A nanobody against a DUF3240 protein from Marinicella

The target is a DUF3240 domain-containing protein from Marinicella, possibly just one domain of it.

Target sequence: MNDPQLLTIIIPLSMKNTLVDVLMAYQDISGFTMTKVAGFSRRHSQYNIKEQVAGYQNFFRIEVALSRVQVKPLLQHLCQFKDRFPLRYWLLPLTDTGVIDPDSDCQAMDQDLPQSEDHHITKDSN

Starting nanobody (VHH): QVQLVESGGGLVQVGGSLRLSCVVSGSVSTLPMLGWYRQAPGKRREMVADITSDGNIRYAGSVKGRFTISRDNAKKTSYLQMNNVKPEDTGVYYCRLYFSQSYWGQGTQVTVSS

Here is the predicted structure of the unmutated complex.
């Protein structure tokens, strides 16, 4: 994955299943994770009565690891919901990302790291 | 392949009722959000109602209290119950599925006569 990014999306609880279903159908990402979070938003029109009393509301935070060039197409795809609910997002660059599975060559993984003259790993044989 | 087919349009008297149906077929595993739009001659297509897979419903102000949107996931069908119809409800009604992309039906004509 070239120029990897972490796209974080914050959505209301009322739209959780909808956005999950849309992302599951989106073919250009490998997957996503989600976490229920509590937070404050100045957009009080989204608050129910329980949240108005508590002074904060529950959201879902959805995280997608993707390449920089994949970000704009995904955001444009999510724009179909712009009139339905606000979609807060941010990007964080990732140093690296990957999958460890039965097909992984774990002995070759140090060859894929950014080049470093000081990062030689010396080990005794197991 | 995803396909949407509307039905139930036709002529209805002012103050009357009509029920539109939209059947979704093809390679869909879920129905994330279903919507109804309408377009009168010479006007832009406008949202009428939508319903999410969470059951959250939104109506245009002009139809709130008169129209009811619903869905039947087992039948992959969206319904628009139109009550107390007015002349301004005349137009072509389109269903929309928000899935891997937006899919639209061919439209069904609703004509409100006095």
């Amino acid at each position: 994955m070239n120029d990897p990014q972490l796209l974080t999306i914050i959505i209301p609880l009322s739209m959780k299943n909808t956005l999950v279903d849309v992302l599951m159908a989106y073919q250009d990402i490998s997957g996503f994770t989600m976490t229920k979070v509590a937070g404050f938003s100045r957009r009080h029109s989204q608050y129910n009565i329980k949240e108005q009393v508590a002074g904060y509301q529950n959201f879902f935070r959805i995280e997608v690891a993707l390449s920089r060039v994949q970000v704009k197409p995904l955001l444009q795809h999510l724009c179909q919901f712009k009139d339905r609910f606000p979609l807060r997002y941010w990007l964080l660059p990732l140093t690296d990302t990957g999958v460890i599975d039965p097909d992984s060559d774990c002995q070759a993984m140090d060859q894929d790291l950014p080049q470093s003259e000081d990062h030689h790993i010396t080990k005794d044989s197991n | 392949q995803v396909q949407l087919v509307e039905s139930g349009g036709g002529l209805v008297q002012v103050g009357g009722s009509l029920r539109l149906s939209c059947v979704v077929s093809g390679s869909v595993s879920t129905l994330p959000m279903l919507g109804w739009y309408r377009q009168a001659p010479g006007k832009r297509r406008e949202m009428v109602a939508d319903i999410t897979s969470d059951g959250n419903i939104r109506y245009a102000g002009s139809v709130k209290g008169r129209f009811t949107i619903s869905r039947d996931n087992a039948k992959k069908t969206s319904y628009l119950q139109m009550n107390n119809v007015k002349p301004e409800d005349t137009g072509v009604y389109y269903c929309r599925l928000y899935f891997s992309q937006s899919y639209w039906g061919q439209g069904t004509q609703v004509t409100v006569s006095s």

The site is helical, spanning target residues from Ser14 to Ala25 and from His77 to Arg84. Numbering runs sequentially along each chain, without an antibody scheme. All structures and outcomes here are computed predictions, plausible but never checked by measurement. Each candidate changes the binder and is compared with the reference, the best design so far.

1. In the binder's CDR2, Thr52 grazes the target's Ser14, Met15, Thr18 and Arg84, while Arg58 hydrogen-bonds to the backbone of Asp83 and lies against the like-charged Arg84. If you try T52Y+R58K, what do you anticipate for binding? A large predicted decline. No reliable pose emerges. Tyrosine may be too bulky, or lysine may miss the backbone bond; we cannot separate the two.

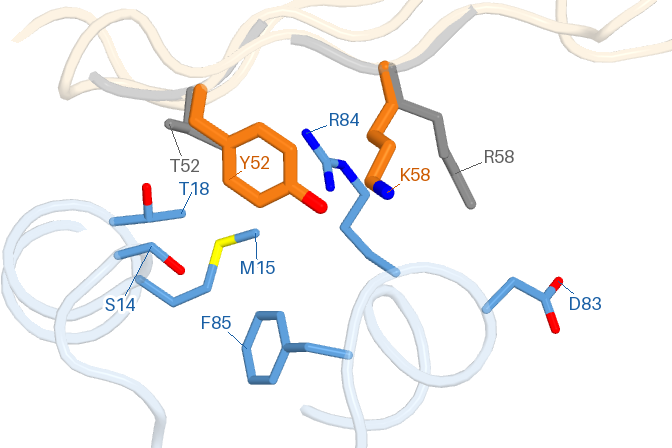
T52Y+R58K laid onto the reference pose near target Met15, Thr18, Asp83 and Arg84, with old side chains gray, new ones orange and target residues blue. Only one of the repeated predictions is pictured each time, with dashes for its possible hydrogen bonds; a bond that most other predictions lack is treated as absent in the text.

2. Asp54 in CDR2 nestles against the target's Ser14, Met15 and Asn17, hydrogen-bonding to the side chains and backbone of Asn17 and Thr18. How do you rate D54S: helps, hurts, or neutral? It hurts badly in the prediction, leaving the binder's placement uncertain. A short hydroxyl probably cannot replace a carboxylate that accepts several bonds at once.

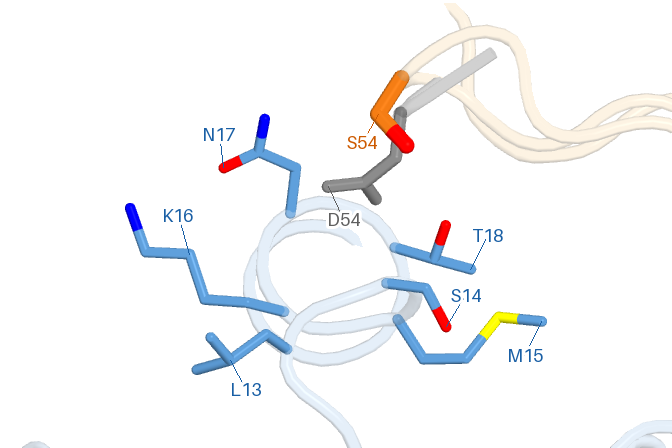
D54S laid onto the reference pose, beside target Leu13 through Thr18.

3. Take Asp54 again, along with Ser100 in CDR3, whose backbone bonds to the target's His77. Does D54E+S100N improve recognition? No, predicted recognition worsens sharply, with no trustworthy pose. Glutamate keeps the charge but may overshoot its partners, though Asn100 could also be responsible.

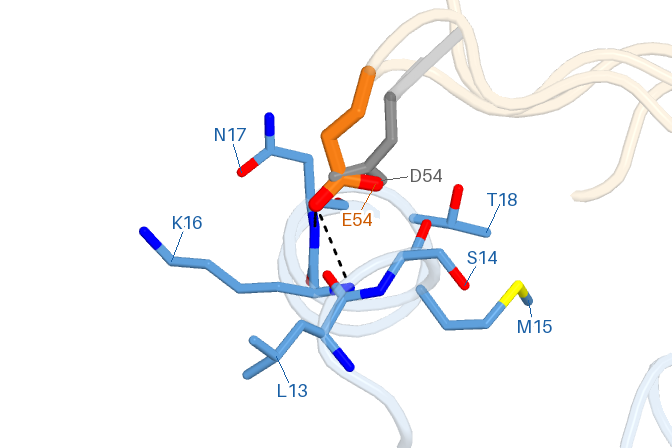
D54E beside target Leu13 through Thr18.

4. In CDR3, Arg96 brushes the target's Gln80, and Gln101 brushes His77 and Gln80. Does R96S+Q101Y make the association less stable? Yes, much less stable as modelled, and the pose is unresolved. Such light contacts do not explain so large a loss.

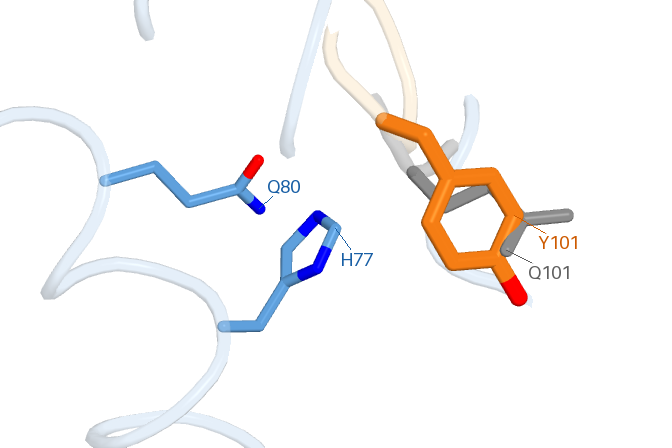
Q101Y near target His77 and Gln80.

5. Binder Thr52 only skims the target around Met15 and Thr18. What would you expect from T52W alone? A steep decline in predicted binding. No convincing complex forms, which suggests that the space over these residues cannot take a large ring.

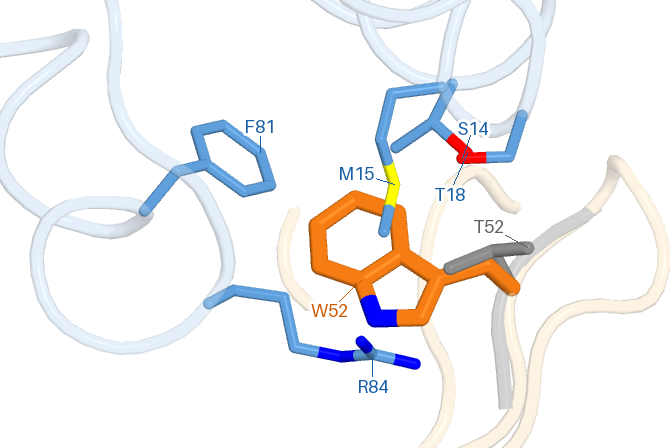
T52W laid onto the reference pose, among target Ser14, Met15, Thr18, Phe81 and Arg84.

6. Binder Arg58 bonds to the target's Asp83 backbone but puts a positive charge beside Arg84. Is R58F helpful, harmful, or neutral? Very harmful, the prediction says, with no dependable pose. Removing the like charge is evidently not enough, and a rigid, nonpolar ring may fit this charged patch poorly.

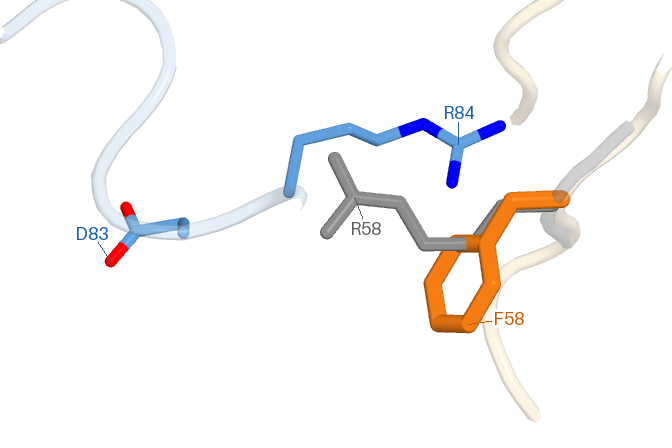
R58F laid onto the reference pose, next to target Asp83 and Arg84.

7. Ser53 in CDR2 hydrogen-bonds to the target's Asp21. Does S53K confer better recognition? Yes, predicted recognition improves. Lysine lies along Asp21 and forms a salt bridge with it, and that charge pairing is the likely reason. Binder Thr30 also gains a bond to Asp21, Pro32 meets Thr18, and Arg96 bonds to the Gln80 backbone, although Asp54 loses its bond to the Asn17 backbone. This candidate becomes the reference.

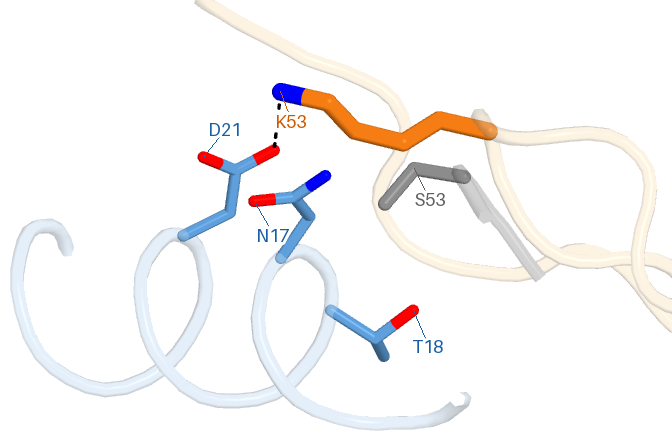
S53K with target Asn17, Thr18 and Asp21.

8. Asn56 in CDR2 hydrogen-bonds to the target's Arg84. Does N56D destabilize the association? No, computed stability is about the same. Aspartate touches Ser14 and holds Arg84 through a salt bridge and a bond from its own backbone. The cost of shedding water from a new charge may offset the attraction. The reference stays.

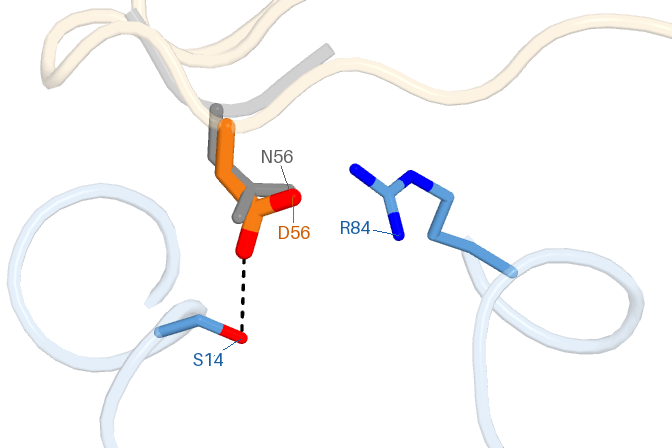
N56D with target Ser14 and Arg84.

9. Ser102 in CDR3 hydrogen-bonds to the target's Gln80. If you try S102R, what happens to binding? It is predicted to decline. Arginine rests against Gln80 without that bond, and binder Ser100 loses its backbone bond to His77. The longer side chain seems to trade specific bonds for mere contact.

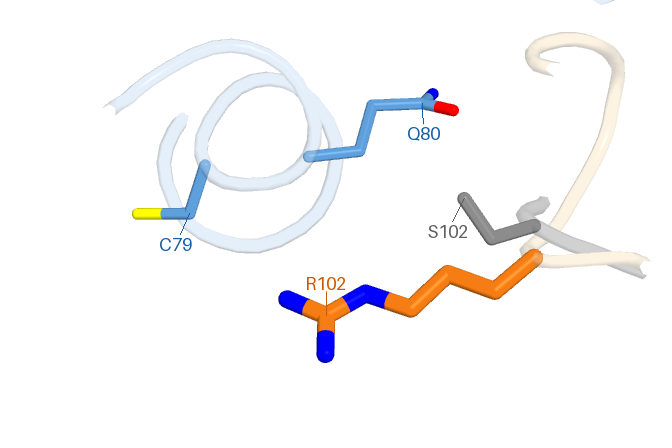
S102R beside target Cys79 and Gln80.

10. In the present reference, binder Asp54 touches and hydrogen-bonds to the target's Asn17. How do you rate D54S now? It hurts predicted binding, though less drastically than before. Serine scarcely reaches Asn17, Thr30 loses its bond to Asp21, and Lys53 no longer lies against Asp21. Aspartate may therefore help seat its neighbours too.

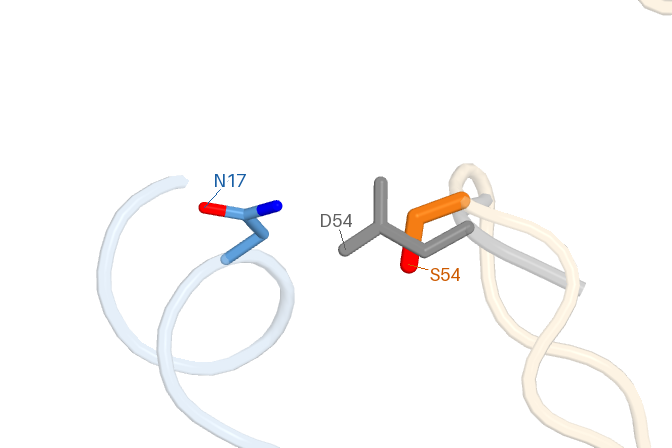
D54S beside target Asn17.

11. Binder Thr52 now rests on the target's Met15. Does T52E improve recognition? No, it becomes far worse in the model, and no credible pose remains. A longer, charged side chain is probably unwelcome in a tight space beside methionine.

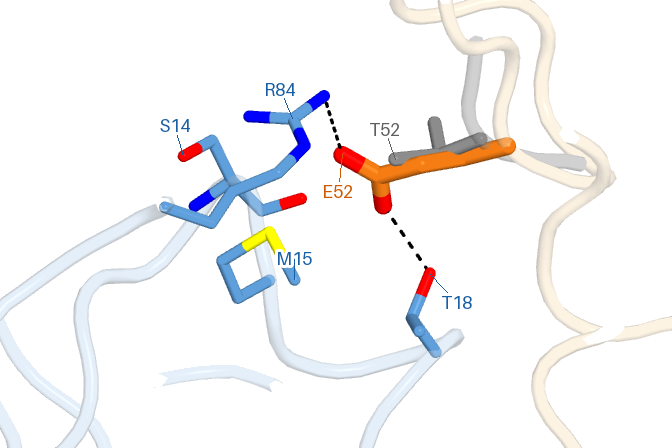
T52E among target Ser14, Met15, Thr18 and Arg84.

12. Stay with Thr52 and its contact with the target's Met15. Does T52I make the association less stable? Yes, predicted stability falls. Isoleucine touches both Ser14 and Met15, but binder Arg96 loses its bond to the Gln80 backbone. Even modest extra bulk, or the missing hydroxyl, may shift how the binder sits.

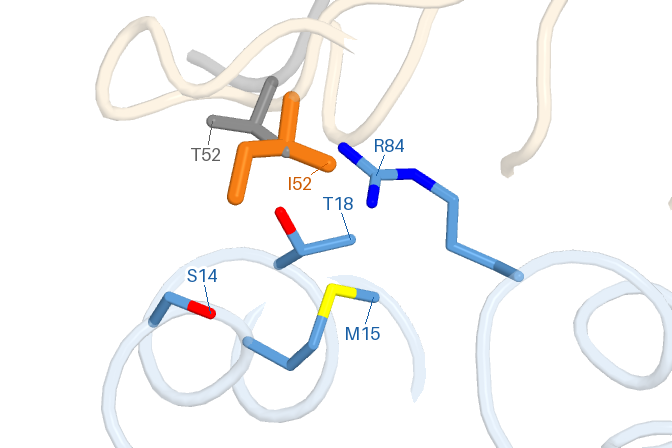
T52I among target Ser14, Met15, Thr18 and Arg84.

13. Binder Asn56 bonds to the target's Arg84, and the backbone of Ser100 to His77. What do you anticipate from N56D+S100T? A predicted improvement. Asp56 again touches Ser14 and pairs with Arg84, while Thr100 only grazes Ala25 and His77, and Thr52 eases off Met15. Since N56D alone was neutral, the gain seems to need S100T, by itself or in combination, though the contacts do not show why. Both changes enter the reference.

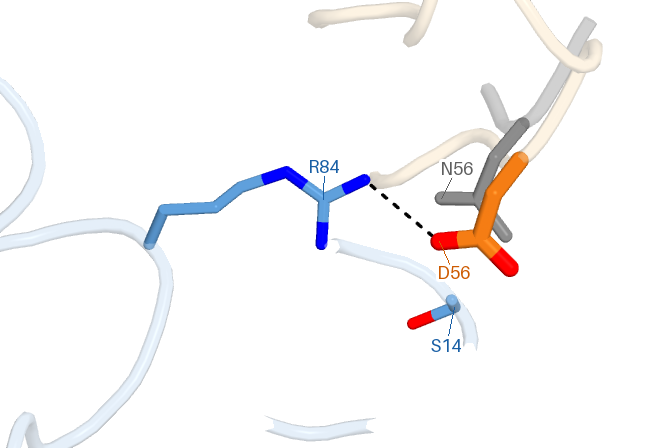
N56D next to target Ser14 and Arg84.

14. Met33 in CDR1 lies against the target's Phe81 and Arg84, and Thr52 again just skims the area around Met15. Does M33N+T52S help, hurt, or neither? It hurts greatly in the prediction, leaving no reliable pose. Losing methionine's nonpolar cover over Phe81 is a plausible cause, but Ser52 may share the blame.

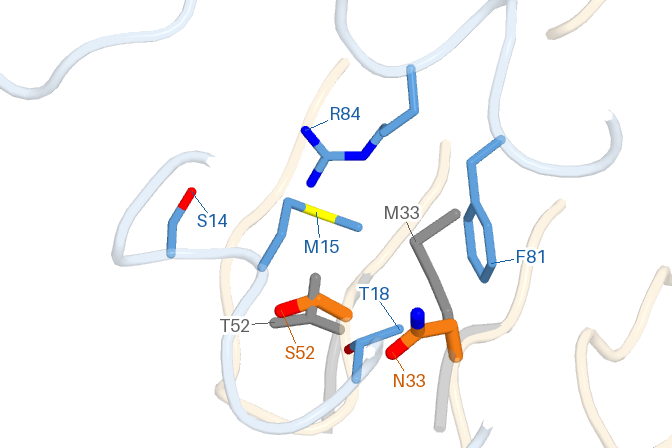
M33N+T52S laid onto the reference pose, near target Met15, Thr18, Phe81 and Arg84.

15. Thr30 in CDR1 touches and hydrogen-bonds to the target's Asp21. Does T30V improve recognition? No, predicted recognition is essentially unaffected. Valine lacks the hydroxyl and makes only faint contact, so the bond seems dispensable, perhaps because Lys53 already engages Asp21. The reference keeps threonine.

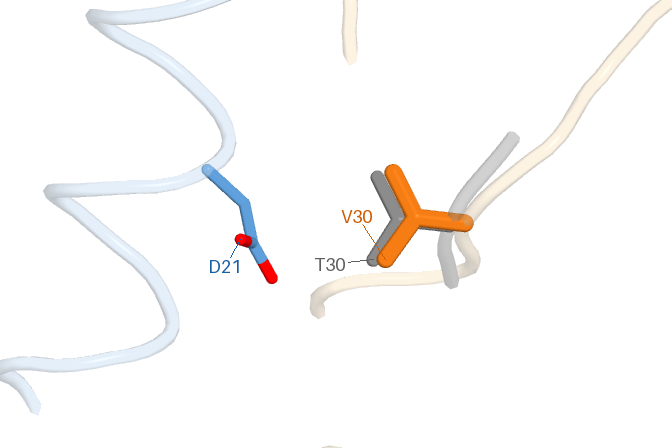
T30V beside target Asp21.

16. Binder Arg58 still bonds to the target's Asp83 backbone next to Arg84, while Phe99 in CDR3 covers Ala25 and bonds through its backbone to Gln80. Does R58L+F99I make the association less stable? Yes, as modelled it does. Leu58 touches Arg84 but loses the Asp83 bond, which framework Tyr37 partly echoes by bonding to that residue. Ile99 makes backbone bonds to His77 and Gln80 but leaves Ala25. Either loss could outweigh the gains.

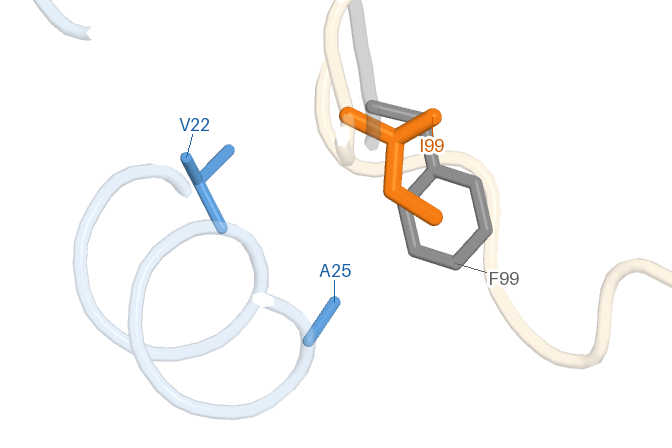
F99I near target Val22 and Ala25.

17. Consider binder Arg58 by itself, bonded to the target's Asp83 backbone and close to Arg84. If you try R58N, what do you expect? An improvement in predicted binding. Asparagine keeps contact with Arg84, without the like charge or the backbone bond. Framework Tyr37 bonds to Asp83, framework Met47 settles against it, and Met33 reaches Met15, while Lys53 keeps its salt bridge but lies less closely on Asp21. A small, neutral, polar residue may relieve repulsion and let the framework approach, without phenylalanine's bulk. This candidate becomes the reference.

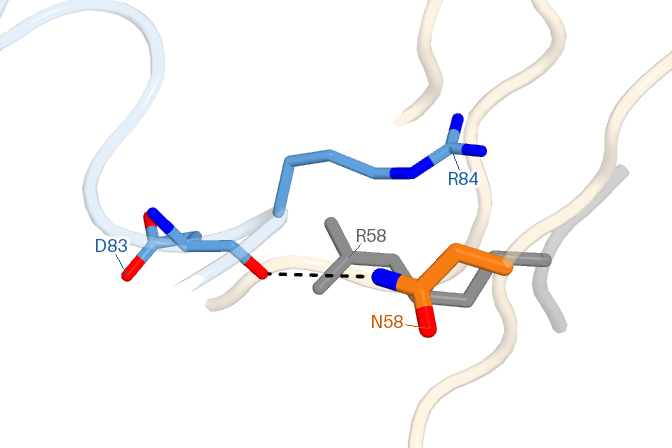
R58N next to target Asp83 and Arg84.

The best design overall carries S53K+N56D+R58N+S100T. It is predicted to bind far better than the start, with a confidently modelled interface.

Final sequence: QVQLVESGGGLVQVGGSLRLSCVVSGSVSTLPMLGWYRQAPGKRREMVADITKDGDINYAGSVKGRFTISRDNAKKTSYLQMNNVKPEDTGVYYCRLYFTQSYWGQGTQVTVSS

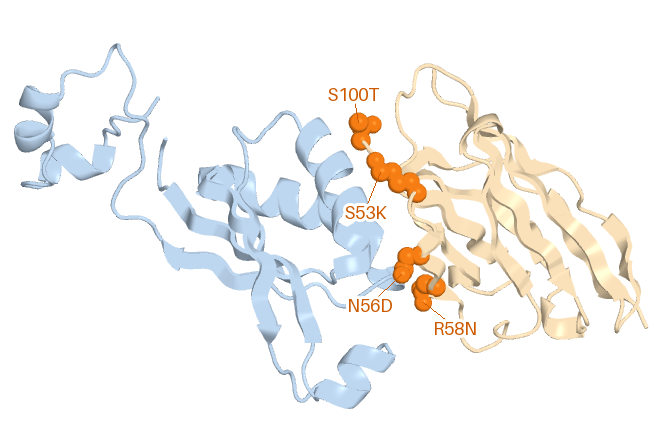
The whole final complex, with the target pale blue, the binder pale orange and side chains that differ from the start as orange spheres.

What does this target want from a binder? The predictions favor complementary charges: lysine at binder position 53 for the target's Asp21, and Asp50 with Asp56 around Arg84, although Asp56 brings a gain only alongside Thr100. They favor a small polar residue at 58, with Tyr37 and Met47 meeting Asp83, and aspartate at 54 for Asn17.

Nonpolar contact comes from binder Pro32 on the target's Thr18, Asp21 and Val22, Met33 on Met15 and Phe81, and Phe99 on Ala25. Binder Arg96, Tyr98 and Ser102 gather around Gln80. These are worth keeping, though few are tested singly. Position 30 accepts threonine or valine.

The predictions weigh against larger or charged replacements for Thr52, serine at 54, phenylalanine at 58 and arginine at 102. Above all, they advise against adding bulk at 52 simply because threonine makes so little contact there.